Target, the HTH-type transcriptional regulator Xre from Bacillaceae: MSILAKRMRHIREIKGHSQTKVAHALGISNVQLSRYESSERKPDPDFIKNIADFYEVSTDYLLGIIDTYTHQHSDEIDKVLNDPELGLWFKDIKDSAPERQEELRQFWEFIKMKEKNRKPEDKQK

Starting design, a 64-residue minibinder: MSLSDVLDELLFLRATLRNIRRAEASPDADSPETQRQIAQKRSAAASQTERVFRMIREFLRENS

This is the structural model for those sequences.
């Protein structure tokens, strides 16, 4: 089994995601993802970049060039709050679904409050 | 329903949205095959959006 296939499966399992969920997110079939994770088929280089981007690891990690990746749960709030793609998606929701707009607004305020309160103890000056 | 679960789902949605943008910006965007792939990715994004709101609703209920 190739390093790429092994690391794709490992990262998916660490993040606790099913093949179905990940395949759907990547825009491929469950069968295609299964073949990638078993080394029955190799994804092309452009799709490897999409996989790395999706899992938020480097292509160097996926390809076995380095042995470590960084997974930081605390960075997820910053990524969600400041992501331009999610900003555009949020704008589309505001225009189409008022009840969903309110749910999203409440969630966004909640995570903004959590992120605002995260830092003060790091540096007292 | 944990905050991390909701954030992970939002980041999955982000990945799908980025893939749609890349496909739409590609030189092959007008081909029938690329348009079929874009439609498949948009369907994935719609399903992910539905799941996100279900998860947010559960999260808010538990943390209100």

The site on the target has a hydrophobic middle, including Val80, Leu86, Trp89 and Phe107, with charged residues such as Asp83, Glu85, Arg100 and Glu103 around it. The binder lays two helices across this surface. Every structure and binding effect described here is a computer prediction, not a measurement.

## Round 1: Arg14Lys

The predicted effect of Arg14Lys is that binding gets neither stronger nor weaker. On binder helix 1, Arg14 forms salt bridges with target Glu56 and Asp83 and rests against Leu86. Lysine keeps the charge and these contacts, and also pairs with target Asp53, to no evident benefit. Arg14 stays.

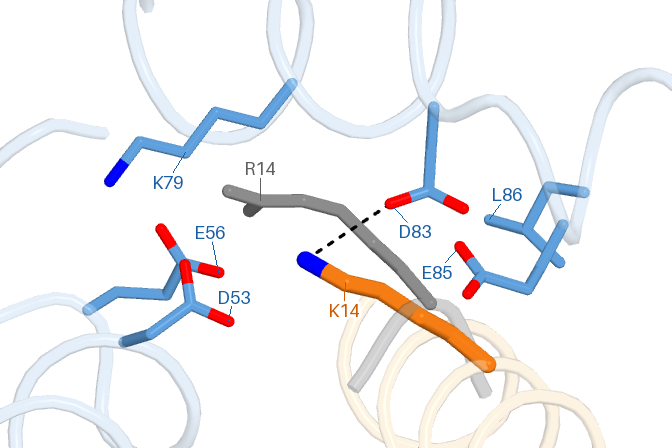
Arg14Lys, with the old side chain gray, the new one orange, and target residues including Asp53, Glu56 and Asp83 blue. These views use one predicted model apiece and draw its polar contacts as dashes; the description keeps to bonds found in a majority of the models.

## Round 2: Leu11Asn

Relative to the running best, Leu11Asn leaves the modelled interaction about the same. Leu11, on helix 1, lies against target Glu76 and Val80, whereas asparagine only grazes Phe54 and Glu56. That packing appears dispensable, but the mutation is not kept.

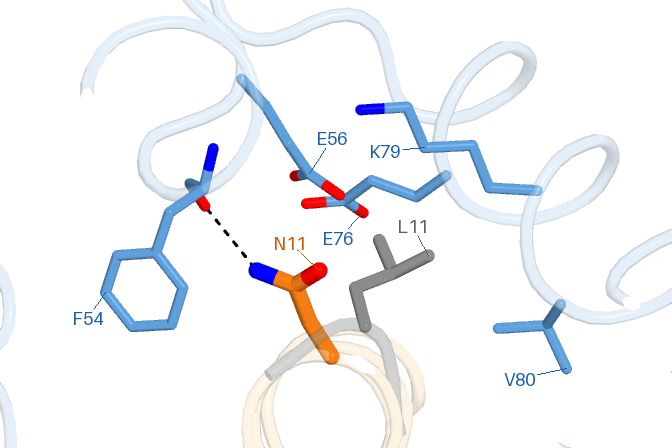
Leu11Asn with target Phe54, Glu56, Glu76 and Val80.

## Round 3: Ile56Phe

The thing to know about Ile56Phe is that it is predicted to weaken the interaction. Ile56, on helix 2, sits against target Glu103 and Phe107. The ring keeps Phe107 but trades Glu103 for Gln106 and Phe110. Helix 1 contacts also change, with binder Leu3 losing target Phe107 and binder Leu10 moving from target Trp89 to Phe90. The extra bulk may unseat both helices, and Ile56 stays.

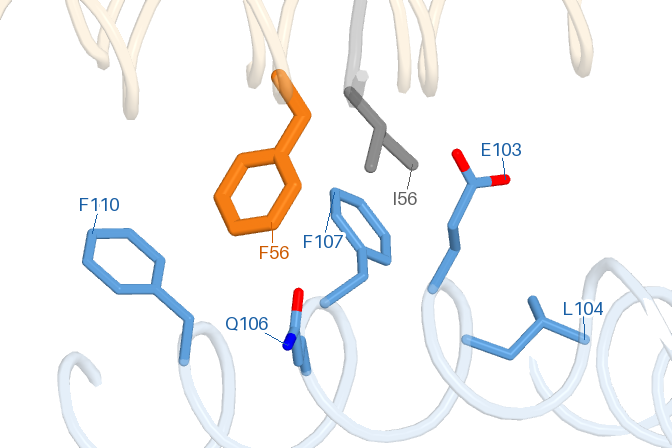
Ile56Phe with target Glu103, Gln106, Phe107 and Phe110.

## Round 4: Arg18Met/Val52Leu

The computed affinity of the Arg18Met/Val52Leu variant, set against the running best, comes out even. On helix 1, methionine only brushes target Glu85, where arginine packs. On helix 2, leucine loses valine's faint touch on target Trp89. Some other helix 1 packing disappears without apparent cost. Neither mutation is kept.

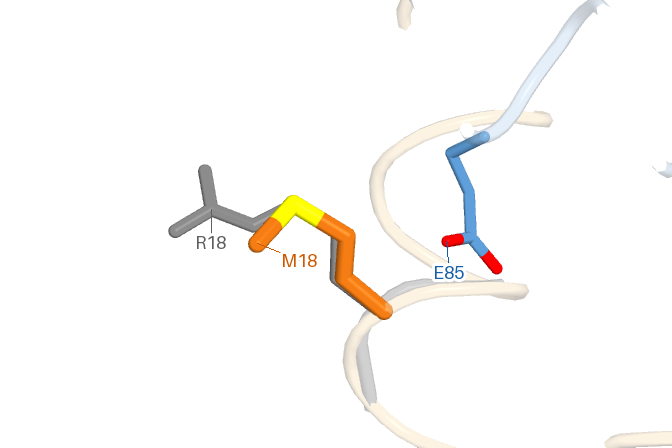
Arg18Met beside target Glu85, with the old binder laid onto the new pose.

## Round 5: Val6Lys/Leu7Gln

The expected effect of Val6Lys/Leu7Gln is that binding gets much weaker. On helix 1, Val6 covers target Phe107, and Leu7 meets target Glu76, Ile77 and Val80. The variant cannot be placed reliably, so its contacts are unknown. Burying charged or polar groups on this greasy patch is probably costly, though neither mutation can be blamed alone. Both are dropped.

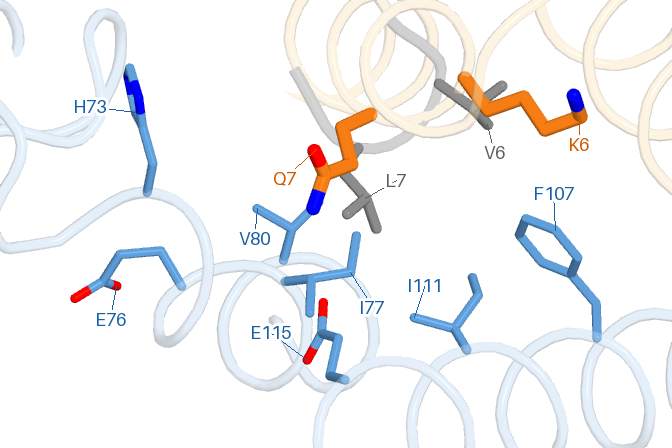
Val6Lys/Leu7Gln with target Glu76, Ile77, Val80 and Phe107.

## Round 6: Ile56Asp

Relative to the running best, Ile56Asp makes the predicted interaction far weaker, and no dependable bound structure emerges. Aspartate would remove hydrophobic cover from target Phe107 and bring a like charge near Glu103. Together with round 3, this suggests that binder position 56 needs a nonpolar side chain of moderate size. Isoleucine stays.

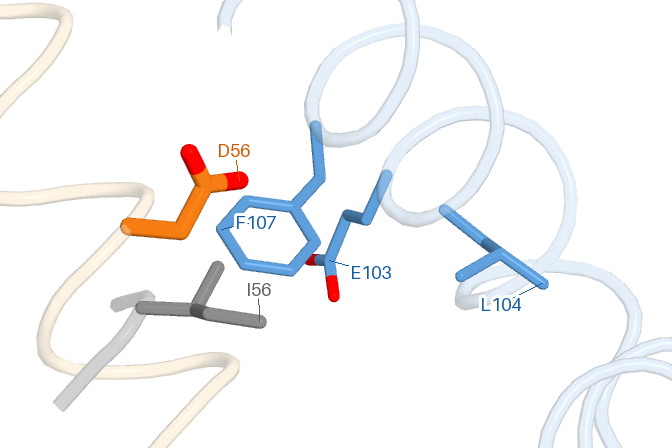
Ile56Asp with target Glu103, Leu104 and Phe107.

## Round 7: Phe53Tyr/Phe59Glu

The thing to know about Phe53Tyr/Phe59Glu is that it weakens the modelled interaction. On helix 2, Phe53 nestles among target residues including Trp89, Ile93 and Leu104, while Phe59 meets target Phe107 and Phe110. The variant's placement is uncertain. A buried hydroxyl, a charge against aromatic rings, or both could be responsible. The pair is discarded.

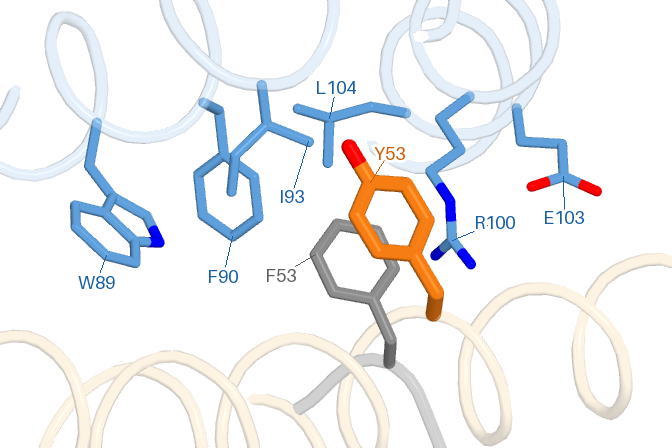
Phe53Tyr with target Trp89, Ile93, Arg100 and Leu104.

## Round 8: Leu3Ala/Ala15Phe

The predicted affinity of the Leu3Ala/Ala15Phe variant comes out ahead of the running best. Both positions are on helix 1. Ala3 still contacts target Phe107 and adds Ile111, while position 15 exchanges target Phe54 for target Lys15. Elsewhere, binder Leu7 trades target Val80 for Trp108. The new ring may bury more surface, but this round cannot separate the mutations. The variant becomes the running best.

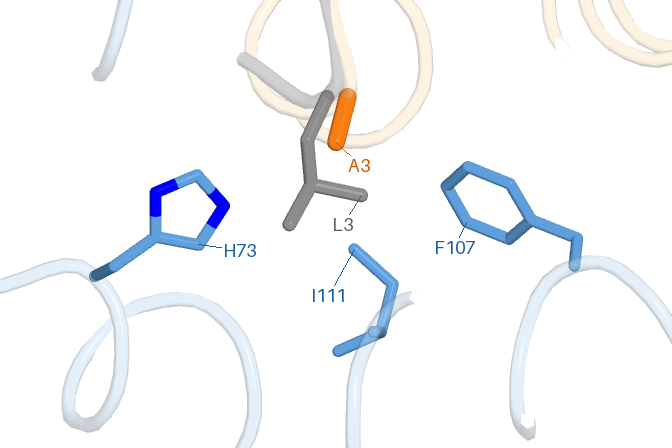
Leu3Ala with target Phe107 and Ile111, with the old binder laid onto the new pose.

## Round 9: Leu7Arg/Leu10Tyr

The computed effect of Leu7Arg/Leu10Tyr is that binding gets much weaker. In the running best, Leu7 touches target Ile77 and Trp108, and its helix 1 neighbor Leu10 touches target Val80 and Trp89. The variant yields no trustworthy complex. A charge and a larger, polar-tipped ring plausibly fit this hydrophobic surface poorly. Both leucines stay.

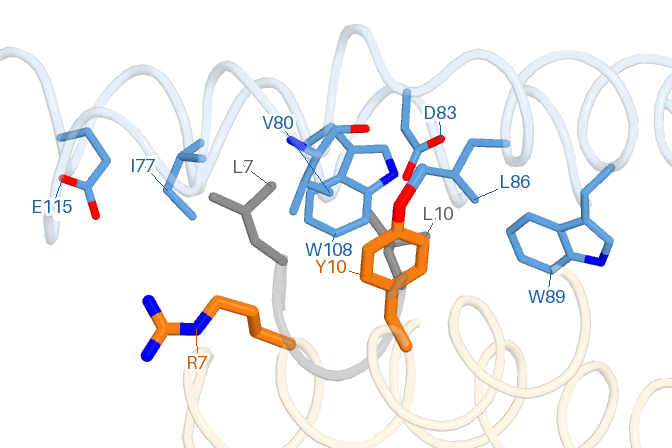
Leu7Arg/Leu10Tyr with target Ile77, Val80, Trp89 and Trp108.

## Round 10: Glu9Gln

Relative to the running best, Glu9Gln makes the predicted interaction neither stronger nor weaker. In this model, Glu9 on helix 1 merely skims target His10, and glutamine finds no lasting partner. The charge seems to matter little, and Glu9 remains.

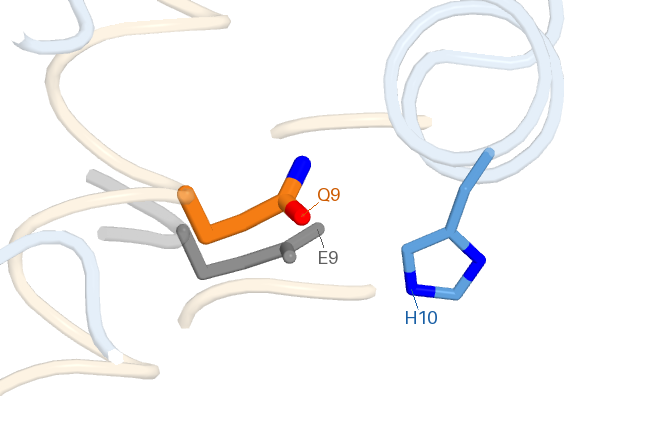
Glu9Gln near target His10.

## Round 11: Lys41Met

The thing to know about Lys41Met is that it is predicted to strengthen the interaction. Lys41, on helix 2, has no stable target contact, but methionine settles onto target Ala25, Leu26 and Gly27, where a helix runs into a loop. Binder Thr16 also gains target Ala25, and binder Ser4 hydrogen-bonds to target Glu76. A flexible, uncharged chain probably covers this nonpolar patch more readily than lysine does. Met41 is carried forward.

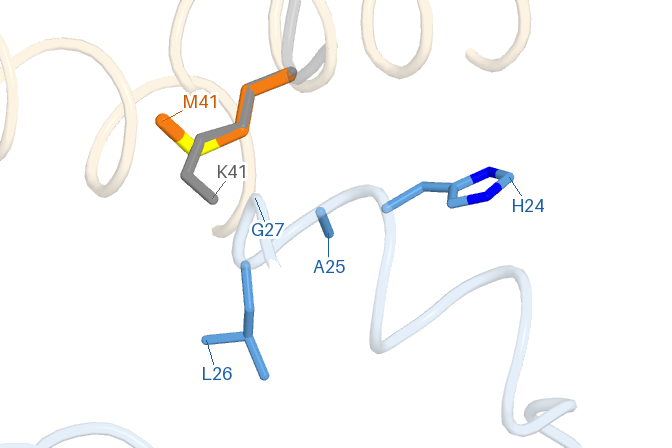
Lys41Met with target Ala25, Leu26 and Gly27, with the old binder laid onto the new pose.

## Round 12: Gln37Asn/Thr49Phe

The modelled affinity of the Gln37Asn/Thr49Phe variant comes out far behind the running best. On helix 2, Asn37 stays against target Gly27 and adds a hydrogen bond to its backbone. Phe49 loses threonine's hydrogen bond to target Trp89 but extends its packing to Ile93 and Arg100. Meanwhile, binder Ser4, Leu7 and Gln40 lose contacts. Crowding by the ring is possible, though the contacts do not clearly explain so large a drop. Neither mutation is kept.

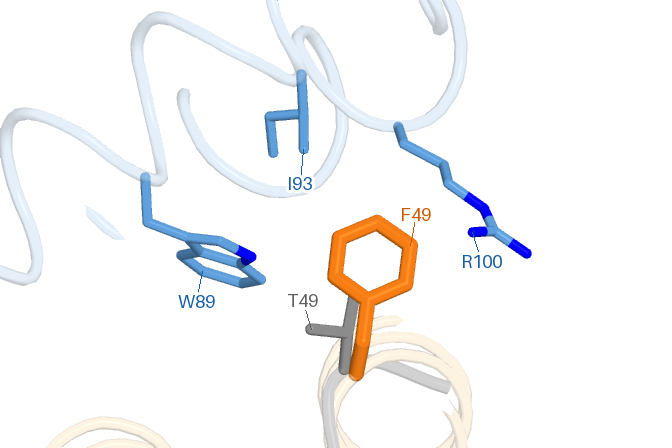
Thr49Phe with target Trp89, Ile93 and Arg100.

## Round 13: Gln40Gly

The expected effect of Gln40Gly is that binding stays about level. Gln40, on helix 2, touches target His24 and Gly27 and hydrogen-bonds to the backbone of Ile28. Glycine gives all this up, which suggests that these contacts contribute little overall. Gln40 is retained.

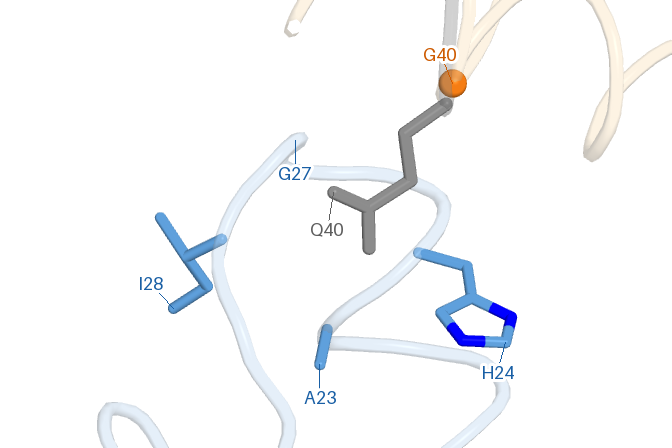
Gln40Gly with target His24, Gly27 and Ile28.

## Round 14: Thr49Ala

Relative to the running best, Thr49Ala leaves the computed interaction much as it is. Alanine still lies against target Trp89 but cannot make threonine's hydrogen bond. That bond therefore looks optional, and its loss alone is unlikely to explain round 12. Thr49 stays.

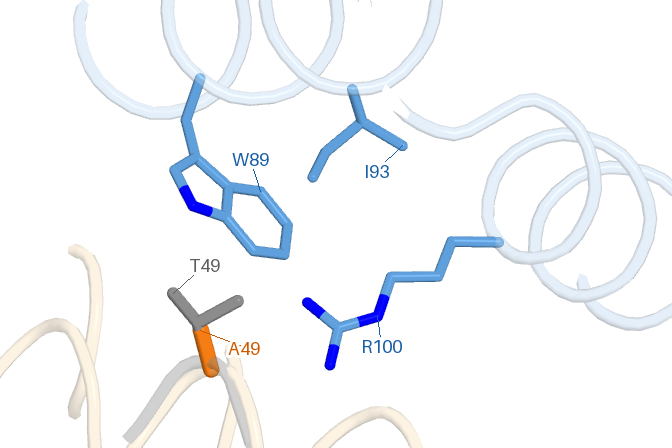
Thr49Ala with target Trp89, Ile93 and Arg100.

## Round 15: Leu7Asn/Glu50Asp

The thing to know about Leu7Asn/Glu50Asp is that it greatly weakens the predicted interaction. Asp50, on helix 2, preserves the salt bridge to target Arg100. Asn7 touches only target Ile77, where leucine reaches Glu76, Val80 and Trp108, and binder Leu10 and Leu13 slip from target Trp89 to Phe90. As in rounds 5 and 9, a polar position 7 is suspect, though it is not tested alone. The pair is dropped.

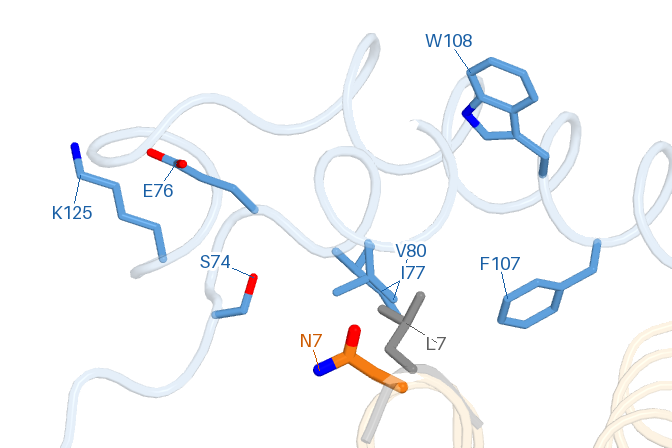
Leu7Asn with target Glu76, Ile77, Val80 and Trp108.

## Round 16: Ala44Met

The predicted affinity of the Ala44Met variant, set against the running best, comes out behind. Either side chain at this helix 2 position contacts target His24. With methionine, however, binder Thr16 and Asn19 lose their hold on target Ala25. The longer chain may push helix 1 off this patch, and new salt bridges from binder Arg14 and Arg18 apparently do not compensate. Ala44 stays.

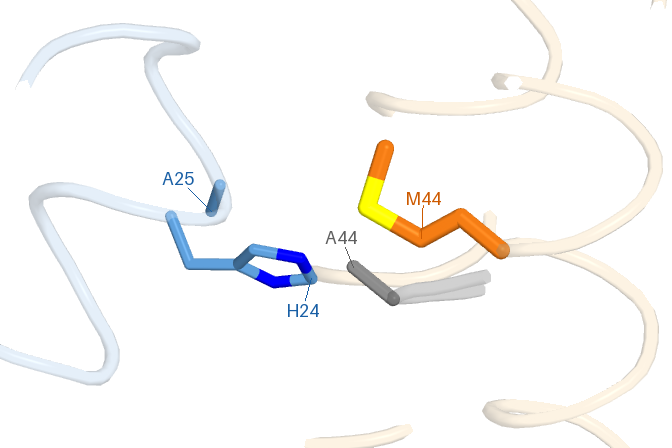
Ala44Met with target His24 and Ala25.

## Round 17: Ala3Leu

The modelled effect of Ala3Leu is that binding gets stronger. The restored leucine keeps target Phe107 and also reaches Lys114. Binder Leu10 gains target Phe107 and binder Val52 gains target Trp89, although binder Ser4, Leu7 and Asn63 lose contacts. Fuller hydrophobic cover may explain the gain, which hints that round 8 owes its result to Phe15. Leu3 joins the running best.

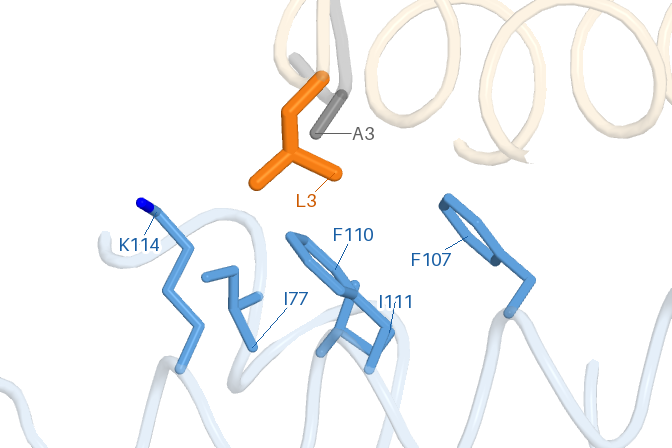
Ala3Leu with target Phe107, Ile111 and Lys114.

## Round 18: Leu13Ile

Relative to the running best, Leu13Ile makes the predicted interaction neither stronger nor weaker. Both isomers reach from helix 1 to target Leu86 and Trp89, so the different branching seems tolerated, even though binder Leu10 loses target Leu86. Leu13 stays.

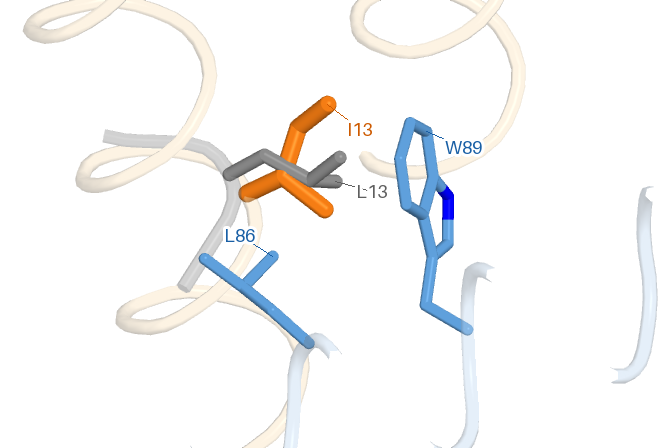
Leu13Ile with target Leu86 and Trp89.

## What the target wants

The best design overall: MSLSDVLDELLFLRFTLRNIRRAEASPDADSPETQRQIAQMRSAAASQTERVFRMIREFLRENS

It differs from the start only by Ala15Phe/Lys41Met, yet its predicted binding is far stronger. In the final model, both new side chains lie on target Ala25 and Leu26, and Phe15 also meets target Phe54.

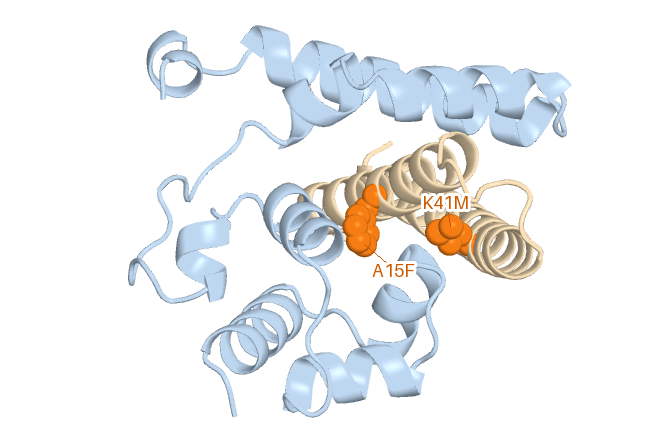
The whole final complex, with the target pale blue, the binder pale orange, and binder Phe15 and Met41 as orange spheres.

The predictions favor a hydrophobic binder face over target Val80, Trp89 and Phe107. That means leucine over alanine at position 3, and isoleucine over phenylalanine or aspartate at 56. They also favor aliphatic side chains at 6, 7 and 10 and phenylalanines at 53 and 59, although that evidence comes from paired mutations. The patch around target Ala25 and Leu26 rewards methionine at binder position 41 and probably phenylalanine at 15, with a small residue at 44.

Binder positions 9, 11, 13, 14, 18, 40 and 52 accept the substitutions tried, and 49 accepts alanine as well as threonine. The predictions argue against polar or charged groups in the hydrophobic face, and against extra bulk at 44, 56 and possibly 49.